# Reading a minibinder interface on an EthD domain

The target is an EthD domain-containing protein from Pseudomonadota. Its site is a patch of β-sheet with adjoining loops, approached by an 82-residue minibinder. All structures and outcomes here are model predictions, and none has been tested experimentally.

Target sequence: MYFIVSYRRAPGMRFDSRYYVEQHIPLVEKTWKPFGLDYIDAFFPSREDSDVIVVAMCRFKDRAALDAALAAEETAIIMADIEKYTDGEPDRHVTEVFQLSR

Starting binder: SMKVIDAVAGVDEDGNLNLIIFVEEDGYFDIYIYNIPPSEKPDLKDRKLYFTYDGEEREIDFEGFPDEFIEALREIIDEIYN

Folding the sequences together gives this model.
């Protein structure tokens, strides 16, 4: 199943994509790997005028693993890091309904 | 023209149909995110999804998508918009 985090563009919103890819995502991977995270894929539109900044798709073993990760005290480390790359609010949701190539 | 490459379907926090649509358009990769409220029932006919979004009619063509995805999408729609 996927835990999905997306950021939409908003007027005046700051988003540091280099930090997100080079620092934040590796921090999430390190923090959640013990809780059954398999991998994170981040998708960035190739157009700078897109309404979407990024969609990050976190693959978890099962729902129980995801719930444990979200509830873990260690997750506070991830949440405290968000201000380092953005002042925006993500959308978050969970799904098992997808078609992804490769 | 727009070609749908990949898709994700689900239910958001507010009970809307959430669609994340990965597209190739004029050589560019783009992503569209729709949160379709319960008041705006989409119509899934064959492999095409028709809906109104922000006052405009939209169509997403899931040509080539596996039957399993189309069936799962229909089940989500039936649950939200019945």
């Amino acid at each position: 199943m996927y835990f999905i985090v997306s950021y939409r563009r908003a007027p005046g919103m700051r988003f540091d994509s280099r930090y997100y890819v080079e620092q934040h995502i590796p921090l999430v991977e390190k923090t959640w790997k013990p809780f059954g995270l398999d991998y994170i894929d981040a998708f960035f539109p190739s157009r700078e005028d897109s309404d979407v900044i990024v969609v990050a798709m976190c693959r978890f073993k099962d729902r129980a693993a995801l719930d444990a990760a979200l509830a873990a005290e260690e997750t506070a480390i991830i949440m405290a890091d968000i201000e380092k790359y953005t002042d925006g609010e993500p959308d978050r949701h969970v799904t098992e309904v997808f078609q992804l190539s490769r | 023209s727009m070609k749908v490459i990949d898709a994700v379907a689900g239910v958001d926090e507010d009970g809307n149909l959430n669609l994340i649509i990965f597209v190739e358009e004029d050589g560019y990769f783009d992503i569209y995110i729709y949160n379709i409220p319960p008041s705006e029932k989409p119509d899934l006919k064959d492999r095409k999804l028709y809906f109104t979004y922000d006052g405009e009619e939209r169509e997403i063509d899931f040509e080539g998508f596996p039957d399993e995805f189309i069936e799962a999408l229909r089940e989500i729609i039936d649950e939200i918009y019945n």

Target residues are labelled as such; all other residues, and all mutations, belong to the binder. Strand 1 pairs with target Val97 and Gln99, with the first helix packed alongside. Strands 2 and 3 cover a largely hydrophobic surface including target Phe43, Pro45, Val52 and Val55.

Each candidate is built on, and compared with, the incumbent, the best design so far.

## Candidate 1

Say we engineer in A9Q, E13R, I33M and A72M. Gain, loss, or no real change?

Result: A predicted loss. Ala9, on strand 1, hydrogen-bonds through its backbone to target Thr95 and Val97. Gln9 makes neither bond, and Ala7 loses target Gln99. Met33 adds packing on target Ser6, but the disrupted strand pairing probably matters more.

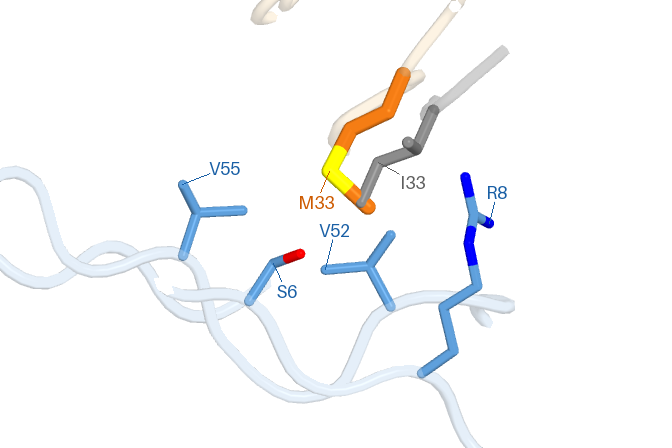
I33M beside target Ser6, Arg8, Val52 and Val55, with the old side chain gray, the new one orange and target residues blue. Each close-up shows one of several predicted models, with close polar atoms joined by dashes; the text follows the consensus of the predictions, so the two can differ.

## Candidate 2

Would the E13H, Y28V, I33V, F65H variant outcompete the incumbent?

Result: Plausibly not; they are predicted to be evenly matched, so the incumbent stays. The pose shifts, and His13, in a loop, gains hydrogen bonds to target Val94. However, the shorter Val33 stops packing on target Arg8 and Val52, and His65 leaves target Gln99. These changes may cancel.

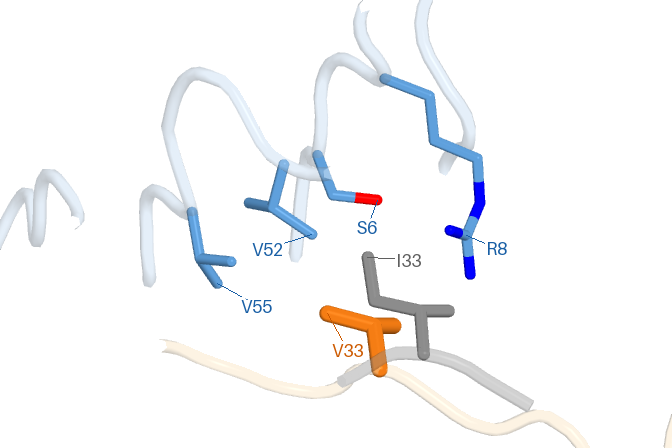
I33V with target Ser6, Arg8, Val52 and Val55.

## Candidate 3

Which way does affinity move with D6N, I31F, P66E and A72R?

Result: Sharply downward, in the prediction. Phe31 touches the same four target residues as Ile31, but nearby Phe29 loses target Pro45, perhaps through crowding. Asn6 keeps only one of Asp6's two hydrogen bonds to target Ser101. These modest changes do not fully explain the drop.

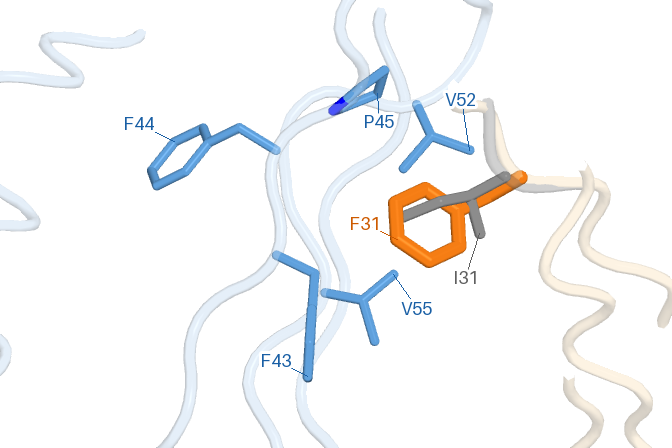
I31F with target Phe43, Phe44, Pro45, Val52 and Val55.

## Candidate 4

With I5L, V11I, P66K and E75K, does the binder hold more tightly or more loosely?

Result: More tightly, as modelled, and all four mutations enter the new incumbent. Lys66, in a loop, keeps proline's packing on target Gln99 and adds a backbone hydrogen bond; unlike proline, it has an amide hydrogen to donate. Phe22 also reaches target Met57, while the other three mutated positions make little or no contact. The new bond may help, but Glu66 forms one too in candidate 3, so it guarantees nothing.

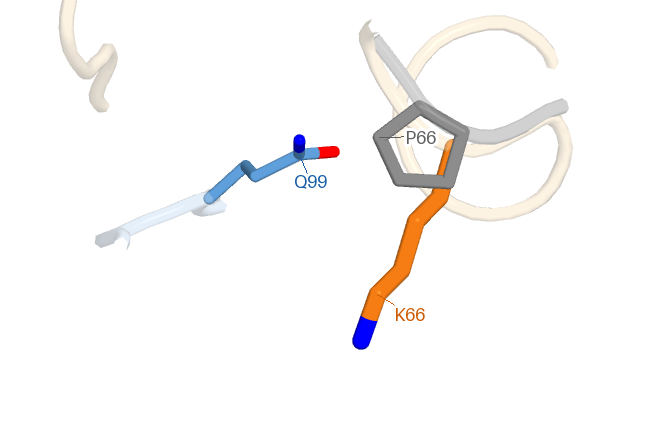
P66K with target Gln99.

## Candidate 5

Evaluate A9V, I31E, F65H and A72F: better binder, worse, or equivalent?

Result: Predicted to be much worse. No reliable pose emerges, so we cannot read new contacts. Ile31, on strand 3, normally rests on target Phe43, Pro45, Val52 and Val55, where burying a carboxylate would probably be costly.

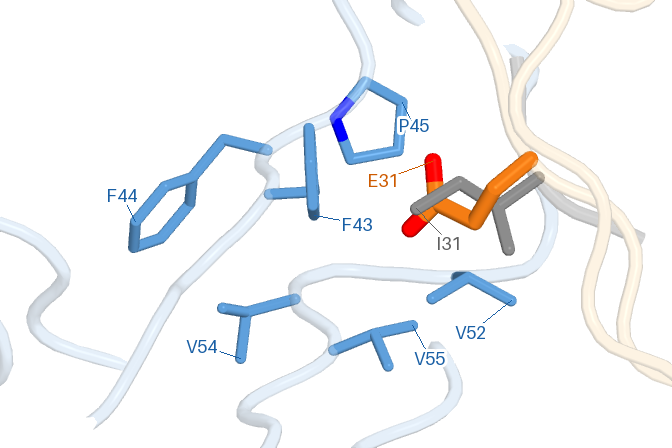
I31E with target Phe43, Phe44, Pro45, Val52, Val54 and Val55.

## Candidate 6

Suppose we introduce D6V, G64R and L73I. Does binding gain, lose, or hold steady?

Result: A large computed loss. Val6 still touches target Leu100, but its hydrocarbon side chain cannot replace aspartate's hydrogen bonds to target Ser101. In the helix, Ile76 also loses target Val97. Either loss could contribute.

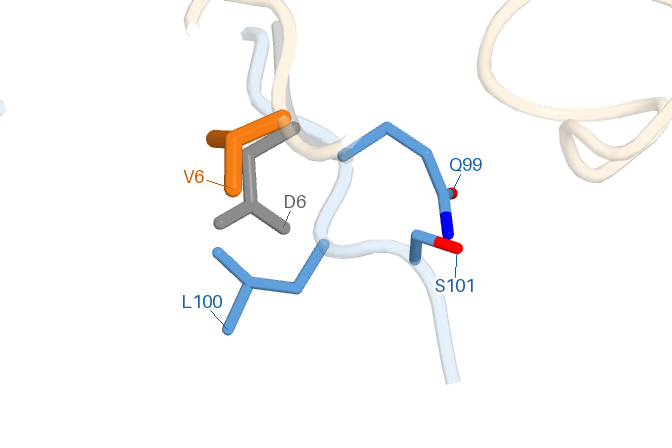
D6V with target Gln99, Leu100 and Ser101.

## Candidate 7

Could a variant carrying F29L, F65Y and K66S outcompete the incumbent?

Result: No, it is predicted to lose badly. Leu29, on strand 3, keeps the backbone bonds to target Ser46 but loses the ring's packing on target Phe43, Phe44 and Pro45. Positions 65 and 66 both release target Gln99, and the pose shifts. Two separate parts of the interface appear to weaken together.

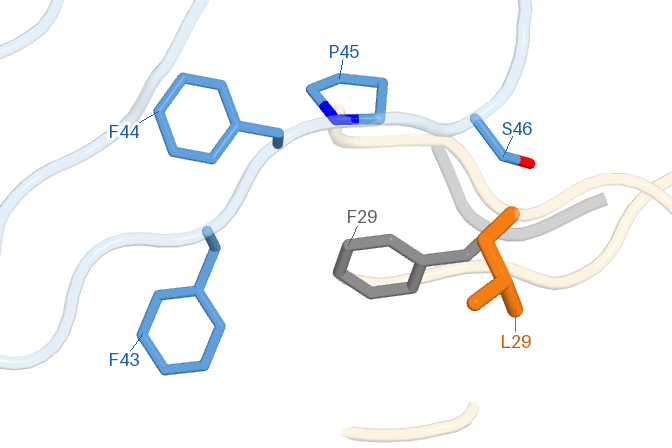
F29L with target Phe43, Phe44, Pro45 and Ser46.

## Candidate 8

Where does affinity go with F22L, F29L and I33L?

Result: Far downward, by prediction, and the model cannot place the binder with confidence. All three positions stay hydrophobic, yet both rings that meet target Phe43 are gone. Shape and size seem to matter as well as greasiness.

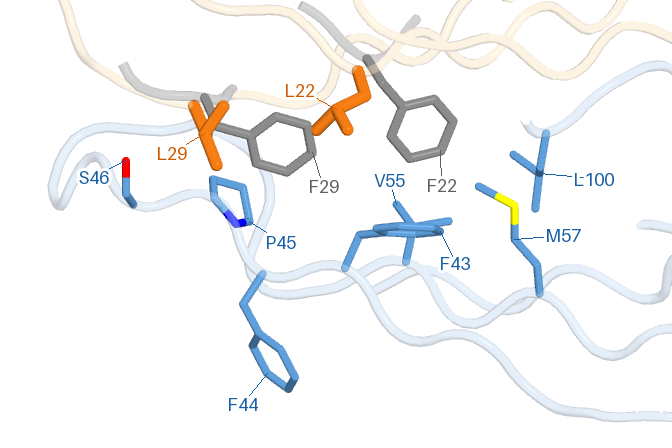
F29L and F22L with target Phe43, Phe44, Pro45, Ser46, Val55, Met57 and Leu100.

## Candidate 9

Do D6R, F29L and I31R make the binder grip more tightly or more loosely?

Result: Much more loosely, the model predicts, again without a dependable pose. Arg31 brings a long, charged chain to a hydrophobic position, Arg6 reverses the charge beside target Ser101, and the ring at 29 is missing. Any of these could be responsible.

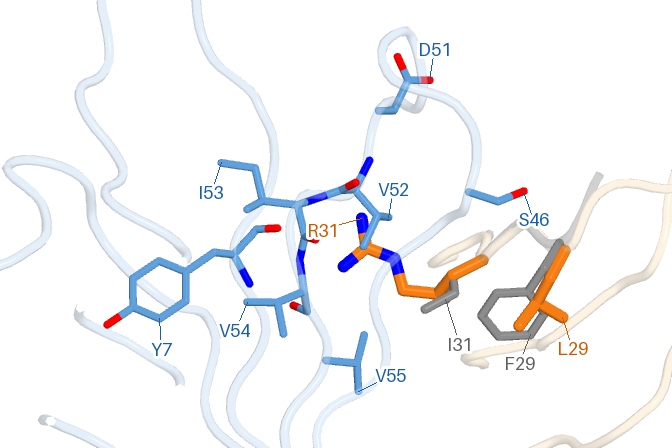
I31R and F29L laid onto the earlier design's pose, with target Tyr7, Ser46, Asp51, Val52, Ile53, Val54 and Val55.

## Candidate 10

How do F29L, F65Y and I76V rate: better, worse, or equivalent?

Result: Much worse, as computed. Leu29 again keeps its backbone bonds without packing, and Tyr65 loses target Gln99. Val76 moves from target Val97 to target Phe98. Lys66 is retained this time, which points suspicion at the two mutations shared with candidate 7 without separating them.

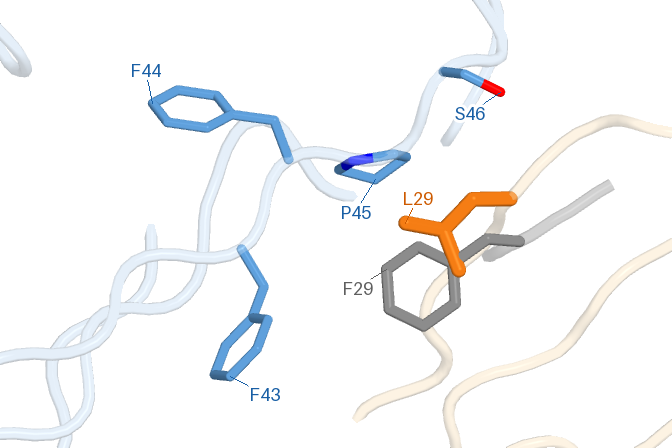
F29L with target Phe43, Phe44, Pro45 and Ser46.

## Candidate 11

Say we make E13L, F22L, Y53F and L73V. Gain, loss, or neither?

Result: A large predicted loss. Leu22, on strand 2, keeps target Phe43 but no longer reaches target Met57. Ala9 loses its backbone pairing with target Val97, and Lys66 and Phe69 stop packing on target Gln99. Smaller side chains at 22 and 73 may unsettle the binder's own packing, spreading the damage.

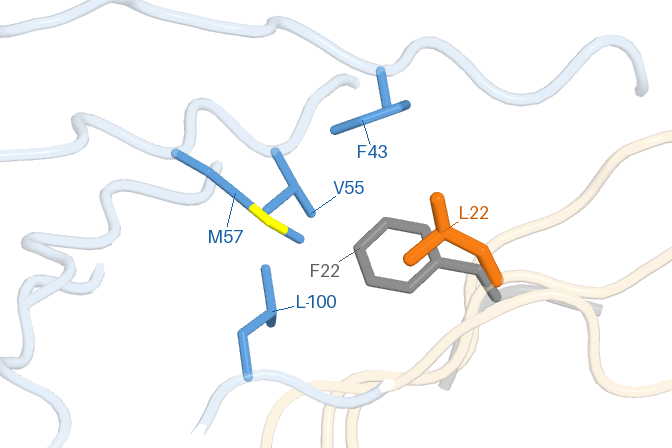
F22L with target Phe43, Val55, Met57 and Leu100.

## Candidate 12

Would D6P, Y28R, F29D and I33V together beat the incumbent?

Result: No, the variant is expected to fall far behind. Arg28 gains a salt bridge to target Glu48, but Asp29 gives up the ring's packing, Val33 loses its packing, and Pro6 loses the bonds to target Ser101. The new charge pair seems poor compensation.

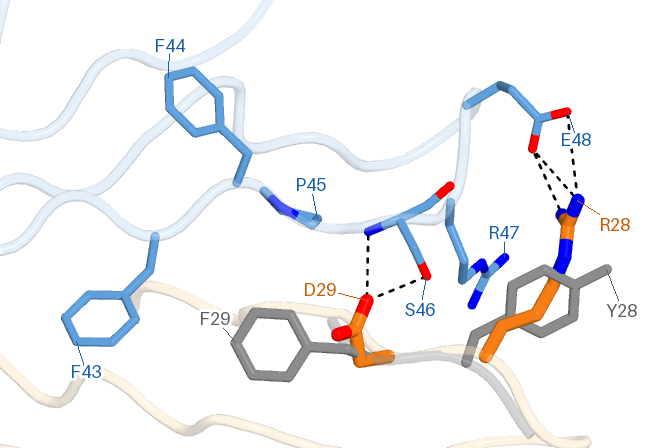
F29D and Y28R with target Phe43, Phe44, Pro45, Ser46, Arg47 and Glu48.

## Candidate 13

In which direction do E13D, N18L and Y28E move affinity?

Result: Upward, in the prediction, and all three pass into the new incumbent. Glu28, on strand 3, keeps tyrosine's packing on target Arg47 and adds a hydrogen bond to target Ser46; its negative charge plausibly suits that arginine. Leu18 packs on target His93 as asparagine does, while Asp13 makes no lasting contact. Phe22 loses target Met57, so that contact appears dispensable.

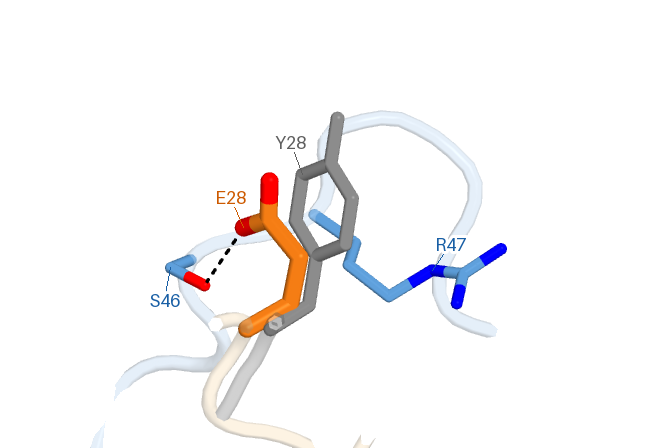
Y28E with target Ser46 and Arg47.

## Candidate 14

Is binding tighter or looser with F22L, D30E and A72M?

Result: Far looser, as modelled. The incumbent's Asp30 forms a salt bridge with target Arg47. Glu30, one carbon longer, loses it while keeping the hydrogen bond to target Ser50. Leu22 and Met72 retain their partners, but unmutated Phe29 loses its packing on all three of its target residues. Keeping a charge apparently need not preserve local geometry.

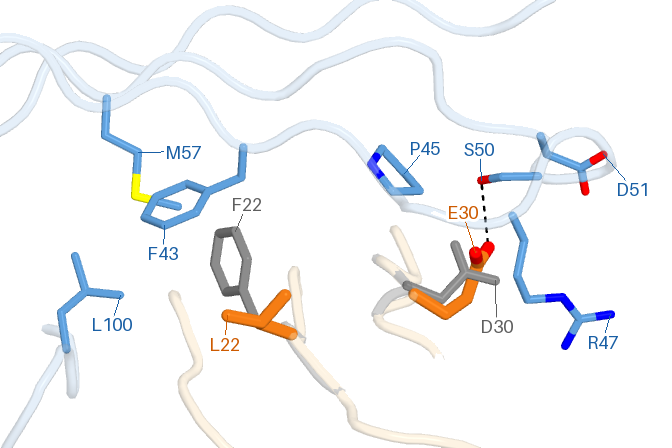
D30E and F22L with target Phe43, Pro45, Arg47, Ser50, Asp51, Met57 and Leu100.

## Candidate 15

Evaluate I31V, N35F, F69M and A72S: better, worse, or equivalent?

Result: Much worse, by computation. Val31, one carbon shorter, loses target Phe43 and Val52. Phe35 trades a hydrogen bond to target Arg8 for packing on target Asp91 and His93. The pose shifts, and Met69 sits on target Leu100 and Ser101, away from target Val97 to Gln99. The smaller side chains may hold the binder in place less well.

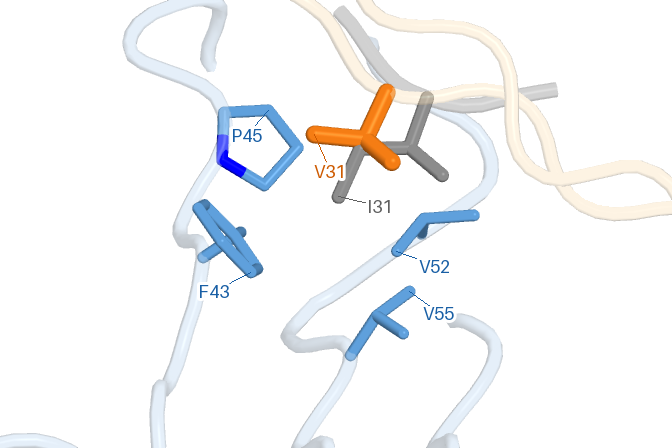
I31V with target Phe43, Pro45, Val52 and Val55.

## Candidate 16

Suppose we engineer in D6E, F69Y and A72K. Gain, loss, or no real change?

Result: A predicted loss. Glu6 loses the hydrogen bonds to target Ser101, Tyr69 moves to target Leu100 and Ser101, and Lys72 moves to target Phe98. Ala7 now pairs with target Leu100 instead of target Gln99. Strand 1 has slipped out of register, seemingly into a poorer fit.

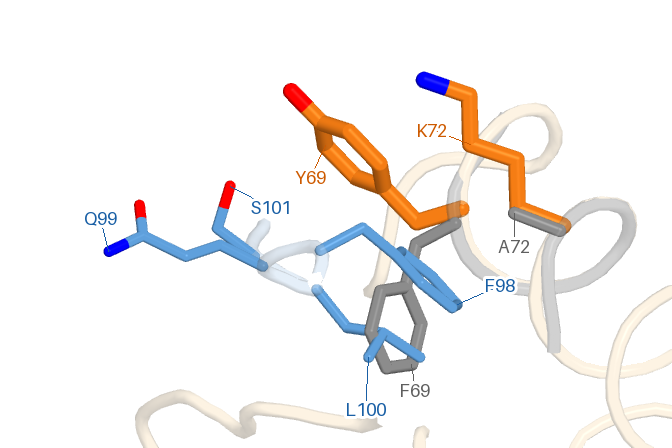
F69Y and A72K with target Phe98, Gln99, Leu100 and Ser101, the old binder laid onto the new pose.

## Candidate 17

Would the A7S, F22I, E28W, F69E variant outcompete the incumbent?

Result: No, it is predicted to lose by a wide margin. Trp28 lacks glutamate's hydrogen bond to target Ser46. Glu69 leaves target Val97 to Gln99 and bonds to the backbone of target Ser101, while Ser7 pairs with target Leu100. The register slips again, possibly because the helix has lost its hydrophobic ring.

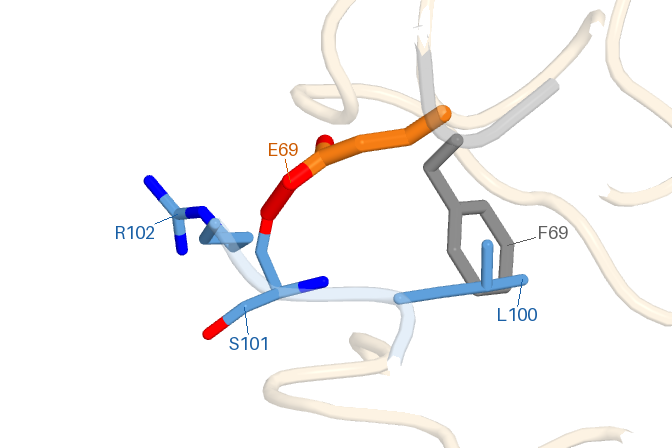
F69E with target Leu100, Ser101 and Arg102, the old binder laid onto the new pose.

## The best design

Candidate 13 finishes best, with a confidently modelled interface and predicted binding far better than the starting binder's. It carries I5L, V11I, P66K and E75K from candidate 4, plus E13D, N18L and Y28E.

Final binder: SMKVLDAVAGIDDDGNLLLIIFVEEDGEFDIYIYNIPPSEKPDLKDRKLYFTYDGEEREIDFEGFKDEFIEALRKIIDEIYN

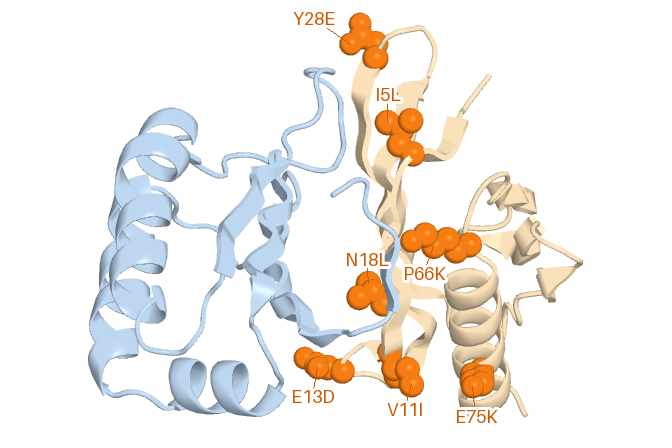
The final complex, with the target pale blue, the binder pale orange and side chains that differ from the start as orange spheres.

## What this target wants

Every candidate combines mutations, so preferences at single positions remain inferences.

The predictions favor phenylalanines at 22 and 29 and isoleucine at 31 against the hydrophobic surface around target Phe43. They also favor strand 1 held in register, with Ala7 and Ala9 paired to target Gln99 and Val97. Beside that strand, Phe69 and a small Ala72 cover target Val97, while Phe65 and Lys66 meet target Gln99.

At the polar edges, they favor acids of the right length: Asp6 for target Ser101, Glu28 for target Ser46 and Asp30 for target Arg47.

They disfavor replacing the rings at 22, 29 or 69, putting a charge or a differently sized side chain at 31, and trading established packing or strand pairing for new peripheral contacts.